Minibinder design against a halobacterial copper-binding protein

A methionine, set in a loop between a proline-histidine-lysine stretch and a valine, is the landmark of this binding site. The target is a plastocyanin/azurin family copper-binding protein from Halobacteria, and the sequence used may be one domain of it. The binder is a helical minibinder of 88 residues. All complexes here are computer models, so both structures and binding outcomes are predicted rather than measured.

Target sequence: MQKNRRKTLKQIAVVATTLGVAGCSNSADSGTAESENGTAEPGNSGSTNQEESDYTVGMYTDLYNDPVGLHIQPGETVSFKLVSGAHSATAYHPDNENALRRRIPEGAEAWDTGVFGDTGTTREVTFETEGTHDYYCIPHKMVGMVGRIVVGEPGGPAEESENPDMKLPDSQRIVDEDKVTWEDWQSNV

Starting binder sequence: MMEEFERKFERELERFKRRLRREVGGGKFEGEIREFDASARLMVRIFKERAKAMSDEELEYLLKKFWGSILFEMRFFRRHVVRKFRAQ

Predicted complex (target, then binder):
């Protein structure tokens, strides 16, 4: 009975092209409406707009993710939105191209949205395993297009060394602040 | 080494744009081609800045991989534009 929370939030305005669950190259999550007063973080409505934006990572032609750091809980889903350009969000897992080494928790499955380029579309990944999950954009890894999602509490291989492709916010900061925006982080890189 | 790469990049980017324009008929996709051009040049600018901190051995290795990333981007962008062209 819990699958409602991932897809059928009854809330609206979810733009989806394929649906992914860990290891994704899908993001079809058809719109679910959320019509409870959308006042939280005001504004939503419909279904899910504000709650979607709390778990939305935008990917930009200027070669960054926003927020660059995001805190979520196990079982929650992140929508990777293509705001401009063409990008992927791809876990640092040995099964993924050019990952080089693992920077997601032991036991976490490899995940990868694949590269997509249709502006405004999203691909979703649901995170079950607690710990720190680093990811990169396949074509832009070498120019530092990376990000970090902390699921529950920090932990795992990503905490053992600095990300080799670009410095990322400390995981405890991400937990303490819920997210770290690119605007707040960019001066550190 | 980086200067030679930049000349190769410039040459190949211009060839790519010319071929793509012929393939999809000129003017309709110029906005998208300009955006791609700007993004590809941004990639090279960022990499060039990072290259200042690399040894020669490191740079030689990473330039090969970086060129592979640029070629991937060109192939993906061409496919994307051709698909949109054919859907008209």
């Amino acid at each position: 009975m819990q699958k409602n929370r991932r897809k059928t939030l009854k809330q609206i305005a979810v733009v989806a092209t394929t649906l992914g669950v860990a290891g994704c190259s899908n993001s079809a999550d058809s719109g679910t409406a959320e019509s409870e007063n959308g006042t939280a973080e005001p504004g939503n409505s419909g279904s899910t707009n504000q709650e979607e934006s709390d778990y939305t990572v935008g990917m930009y032609t200027d070669l960054y993710n926003d927020p660059v750091g995001l805190h979520i809980q196990p079982g929650e889903t992140v929508s990777f939105k293509l705001v401009s350009g063409a990008h992927s969000a791809t876990a640092y897992h040995p099964d993924n191209e050019n990952a080089l080494r693992r920077r997601i928790p032991e036991g976490a499955e490899a995940w990868d949205t694949g590269v997509f380029g249709d502006t405004g579309t999203t691909r979703e990944v649901t995170f079950e395993t607690e710990g720190t999950h680093d990811y990169y954009c396949i074509p832009h890894k070498m120019v530092g297009m990376v990000g970090r999602i902390v699921v529950g509490e920090p932990g795992g291989p990503a905490e053992e060394s600095e990300n080799p492709d670009m410095k990322l916010p400390d995981s405890q900061r991400i937990v303490d602040e819920d997210k770290v925006t690119w605007e707040d982080w960019q001066s550190n890189v | 080494m980086m200067e030679e790469f930049e000349r190769k990049f410039e040459r190949e980017l211009e060839r790519f744009k010319r071929r793509l324009r012929r393939e999809v008929g000129g003017g309709k996709f110029e906005g998208e081609i300009r955006e791609f051009d700007a993004s590809a040049r941004l990639m090279v600018r960022i990499f060039k800045e990072r290259a200042k901190a690399m040894s020669d051995e490191e740079l030689e290795y990473l330039l090969k991989k970086f060129w592979g990333s640029i070629l991937f981007e060109m192939r993906f962008f061409r496919r994307h534009v051709v698909r949109k062209f054919r859907a008209q």

The landmark is target M142, in the loop running from P139 to G144. The starting design meets this loop with helices 2 and 3, and also reaches target D62, L63, A86, V115 to D118, and D165. Each variant carries one mutation and is compared with the parent sequence, meaning the best design up to that point. Mutations are always in the binder.

1. There is reason to expect that R83Y makes binding to the target weaker. In the parent, R83 on helix 3 forms a salt bridge with target D118. The tyrosine lies against target D29 instead, while binder M43 picks up a contact with target V143. A neutral ring cannot replace the charge pairing, and the new contacts apparently do not make up for it. The starting design remains the parent.

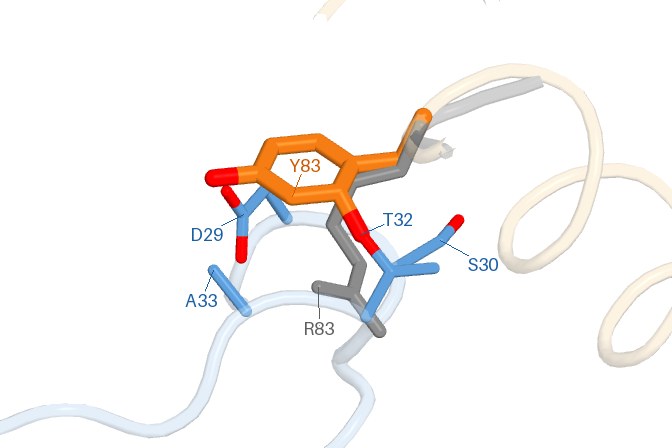
R83Y near target D29, S30, T32 and A33, with the old binder laid onto the new pose; in the close-ups the old side chain is gray, the new one orange and target residues blue. Only one of the repeated predictions is pictured each time, with dashes for its possible hydrogen bonds; the description keeps to bonds found in a majority of the models.

2. F76Y weakens predicted binding. F76, on helix 3, rests on target A86, V115, F116 and G117. Tyrosine keeps these contacts and adds a hydrogen bond to the backbone of G117. On such a nonpolar patch, that bond may not repay the cost of stripping water from the hydroxyl. Phenylalanine stays.

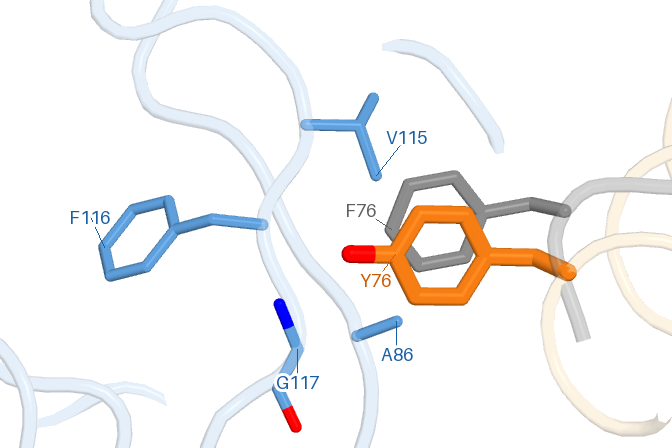
F76Y with target A86, V115, F116 and G117.

3. The K65E variant is set against the parent sequence, and its modeled binding is found to be superior. Lysine and glutamate at this helix 3 position both lean on target M142. Elsewhere, binder M43 gains contact with target V143, and binder H80 with target D118. The charge reversal may let the helices settle more closely, although the unchanged contact at position 65 does not explain the gain. K65E is carried forward into the parent sequence.

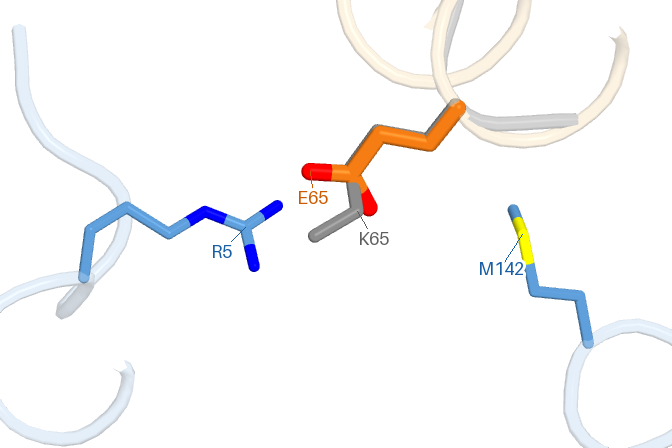
K65E with target R5 and M142, the old binder laid onto the new pose.

4. Applied to the parent sequence, L71Q is predicted to disfavor binding strongly. Neither leucine nor glutamine at this helix 3 position keeps a steady contact with the target, so the interface offers no direct explanation. The leucine may support the binder's own hydrophobic core, where a polar amide would fit poorly. L71 is retained.

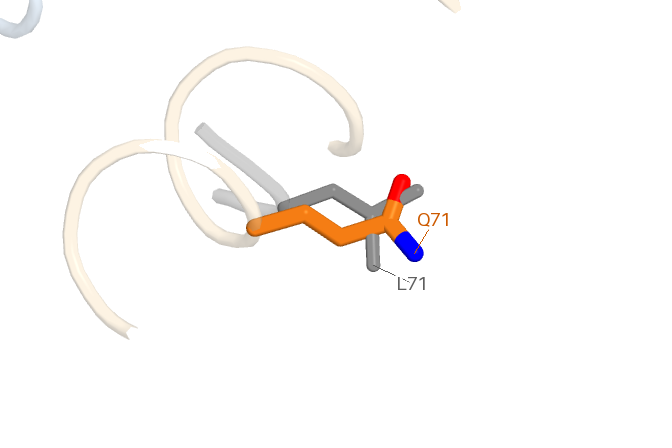
L71Q, with no target residue close enough to be drawn.

5. The effect of I46V on computed binding is a large reduction. I46 on helix 2 sits against target V143, and valine still touches that residue. Being one carbon shorter, it probably fills the space less completely, and a hydrophobic contact depends on close fit. The parent keeps isoleucine.

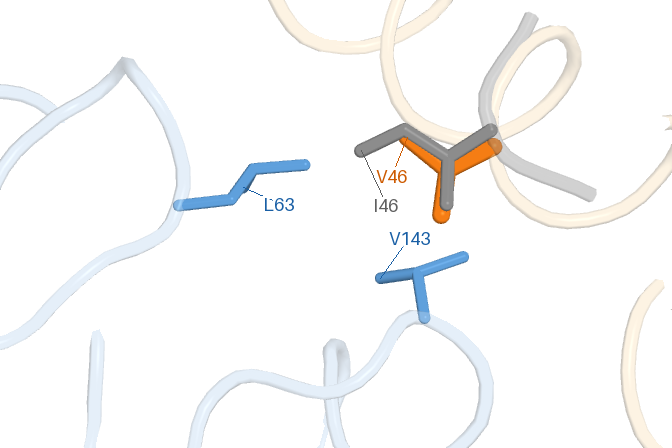
I46V with target L63 and V143.

6. R75D is expected to make binding neither stronger nor weaker. Position 75 on helix 3 has no lasting contact with the target as either arginine or aspartate, which may be why even a charge reversal matters so little. The mutation is not adopted.

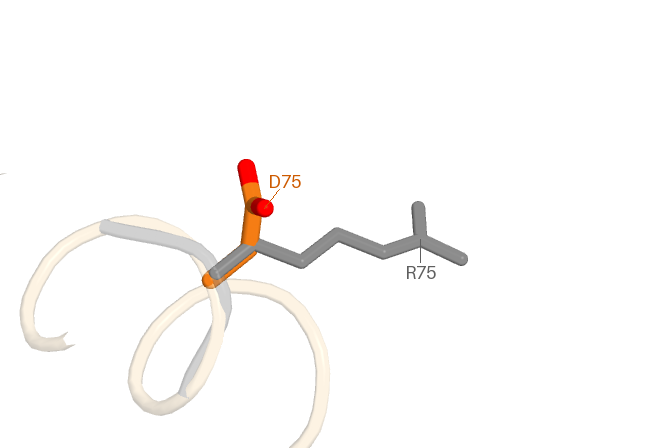
R75D, with no target residue within drawing range.

7. R50F greatly weakens predicted binding. From helix 2, R50 hydrogen-bonds to the backbone of target M142 and D165 and lies against V143. With phenylalanine, the complex cannot be modeled with confidence, so there are no dependable new contacts to read. The ring has no hydrogen-bond donor to offer the backbone, a likely reason for the loss. R50 stays.

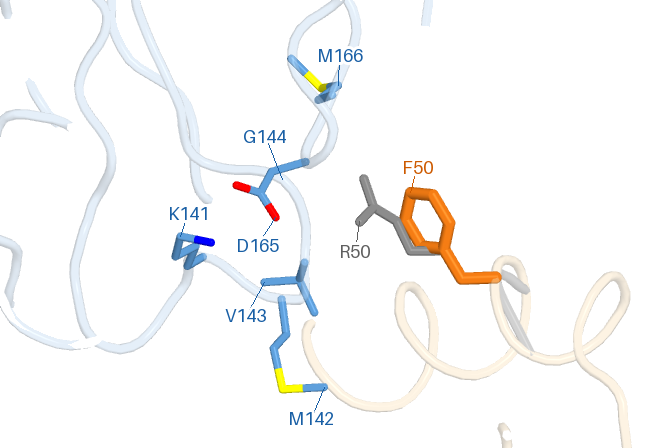
R50F laid onto the parent's pose, with target K141 to G144, D165 and M166.

8. Set against the parent, the Y61F variant is about equal in modeled binding. Neither ring at this helix 3 position touches the target consistently, and the hydroxyl appears to contribute little. The parent sequence is unchanged.

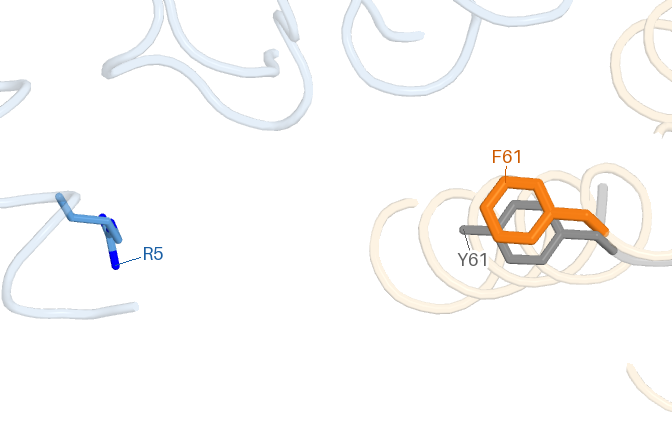
Y61F with target R5.

9. Applied to the parent, R50I strongly disfavors binding in the prediction. The model again yields no reliable placement of the binder. Isoleucine could in principle suit target V143, but it is short and cannot make arginine's hydrogen bonds to the backbone of M142 and D165. Hydrophobic character alone seems insufficient here, and the mutation is dropped.

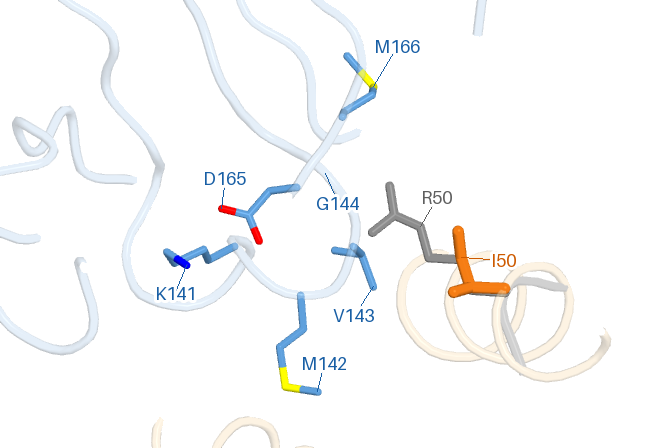
R50I placed on the parent's pose, beside target K141 to G144, D165 and M166.

10. The predicted effect of F47Y, judged against the parent, is a large reduction in binding. F47 on helix 2 presses on target M142, and tyrosine touches both M142 and V143. The broader contact does not account for the outcome. One possibility is that the hydroxyl is crowded, or buried without a partner, among these nonpolar side chains. F47 is kept.

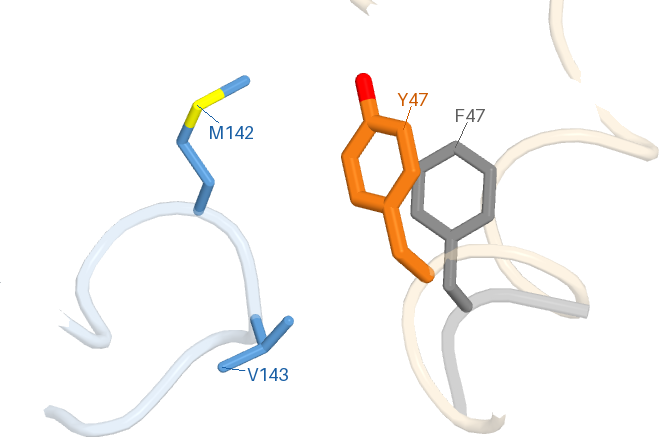
F47Y with target M142 and V143.

11. There is reason to expect that L42Y makes binding much weaker. L42 on helix 2 fits against target D62 and L63, whereas the tyrosine variant has no well-defined docking position. A long, rigid ring may be too bulky for the space that leucine occupies. The parent retains L42.

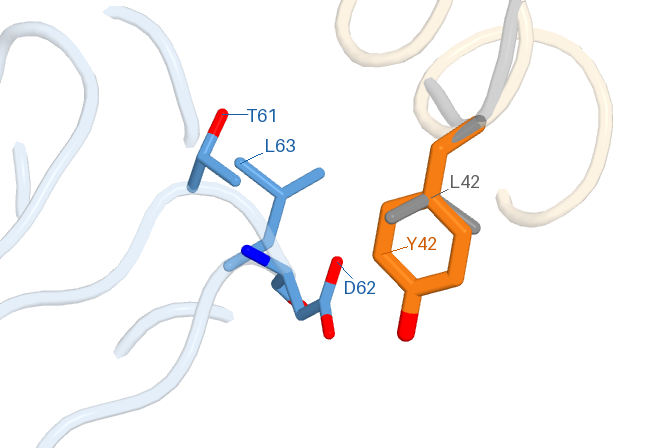
L42Y laid onto the parent's pose, with target T61, D62 and L63.

12. R50K sharply weakens computed binding. Lysine preserves the positive charge and still hydrogen-bonds to the backbone of target M142 and D165, but it no longer lies against V143. Binder E73 also loses the contact it has with target P139 in the parent. Together with R50F and R50I, this suggests that the position needs hydrogen bonding and packing at once, which arginine's long chain and flat guanidinium group can supply. Arginine remains.

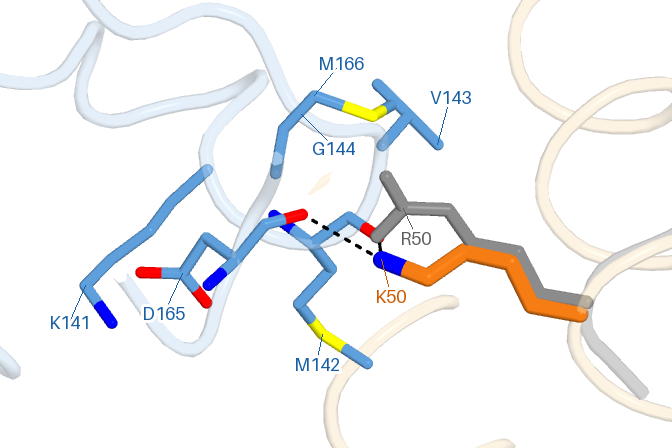
R50K with target K141 to G144, D165 and M166.

13. When the E57D variant is compared with the parent, its predicted binding is essentially indistinguishable. The mutation shortens an acidic side chain on helix 3 that makes no steady target contact before or after. It is not carried forward.

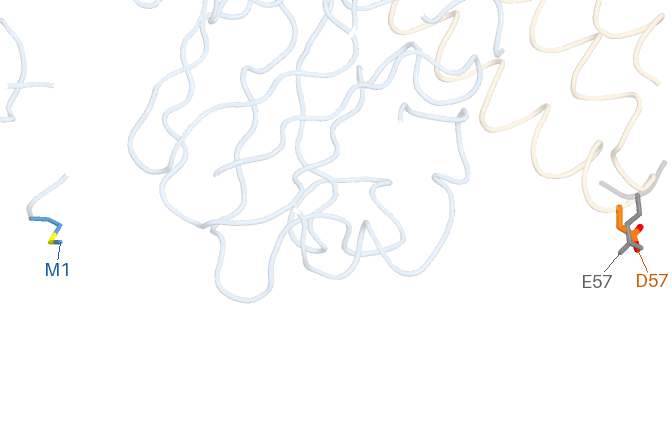
E57D with target M1.

14. In the parent sequence, E35L is predicted to disfavor binding heavily. E35 on helix 2 rests against target T61, which the leucine only grazes. The binder shifts on the target, and binder E73 loses contact with target P139. Glutamate's reach and polarity may suit this threonine better and help hold the binder in position. E35 stays.

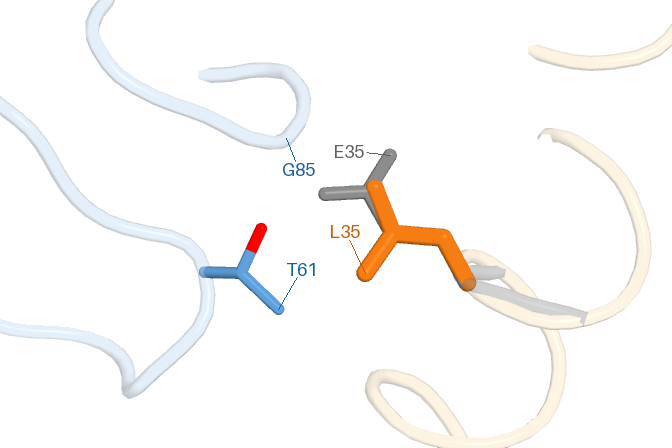
E35L with target T61 and G85, the old binder laid onto the new pose.

15. The effect of I46F on modeled binding is a steep reduction. Isoleucine's contact with target V143 gives way to a complex whose arrangement is uncertain. Since the smaller valine also fares badly, the position seems to demand a close match in size and shape, with too little room for an aromatic ring. Isoleucine is kept.

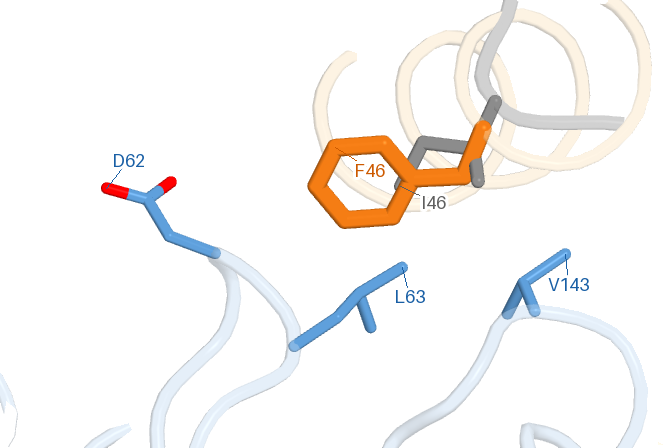
I46F laid onto the parent's pose, with target D62, L63 and V143.

16. E73L is expected to make binding much stronger. E73 on helix 3 lies against target P139 and H140 and hydrogen-bonds to H140. Leucine gives up the hydrogen bond but stays in contact with both rings. Binder S69 now meets P139 as well, and binder S39 forms hydrogen bonds with the side chain and backbone of target T61. Burying a carboxylate is costly, so a nonpolar side chain probably covers this surface more cheaply and lets the binder seat better. E73L joins K65E in the parent sequence.

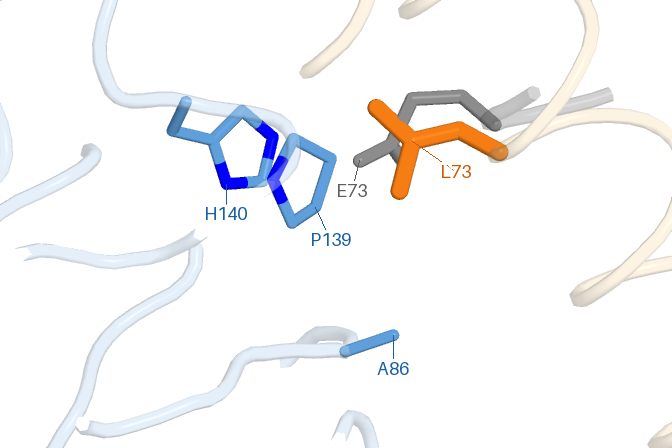
E73L with target A86, P139 and H140.

17. S39T leaves predicted binding about the same. On helix 2, threonine keeps serine's hydrogen bond to the side chain of target T61, loses the one to its backbone, and adds contact with target L63. The loss and gain may roughly cancel. The parent keeps serine.

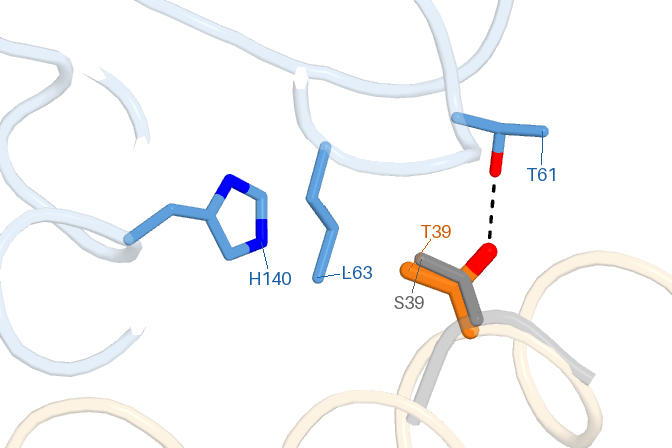
S39T with target T61, L63 and H140.

The best design overall carries K65E and E73L. Its predicted binding is far better than that of the starting design, and its interface is modeled with confidence.

Final binder sequence: MMEEFERKFERELERFKRRLRREVGGGKFEGEIREFDASARLMVRIFKERAKAMSDEELEYLLKEFWGSILFLMRFFRRHVVRKFRAQ

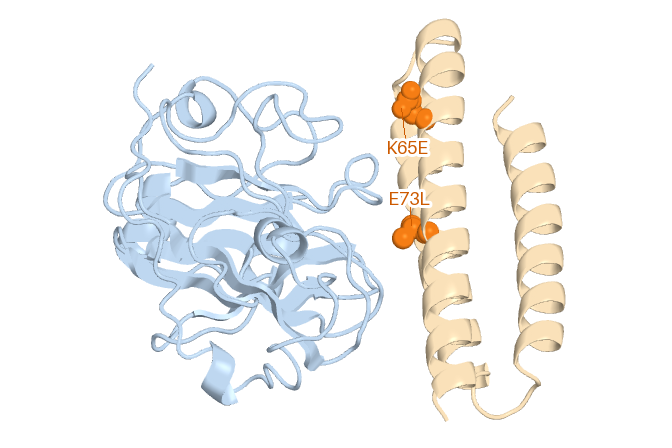
The whole final complex, with the target pale blue, the binder pale orange and the side chains that differ from the start as orange spheres.

The predictions favor a close-fitting, mostly nonpolar cover for the target loop from P139 to V143. Binder F47, L62, F66 and the stem of E65 surround target M142, while M43, I46 and F66 meet V143. Leucine is preferred to glutamate at binder position 73, over target P139 and H140, and F72 and F76 extend the cover across target V115 to G117 and A86. Of these binder positions, 43, 62, 66 and 72 are untested by mutation.

Polar groups are favored at particular places: arginine at binder position 50 for the backbone of target M142 and D165, glutamate at 35 and serine or threonine at 39 beside target T61, and glutamate over lysine at 65. Arginine is also preferred to tyrosine at 83, although its salt bridge is not among the final design's contacts.

The models argue against adding hydroxyls to binder F47 or F76, enlarging L42 to tyrosine, shrinking or enlarging I46, and replacing R50, even with lysine. They also favor keeping L71, despite its lack of steady target contact. Binder positions 57, 61 and 75 tolerate the mutations tried, with no predicted gain.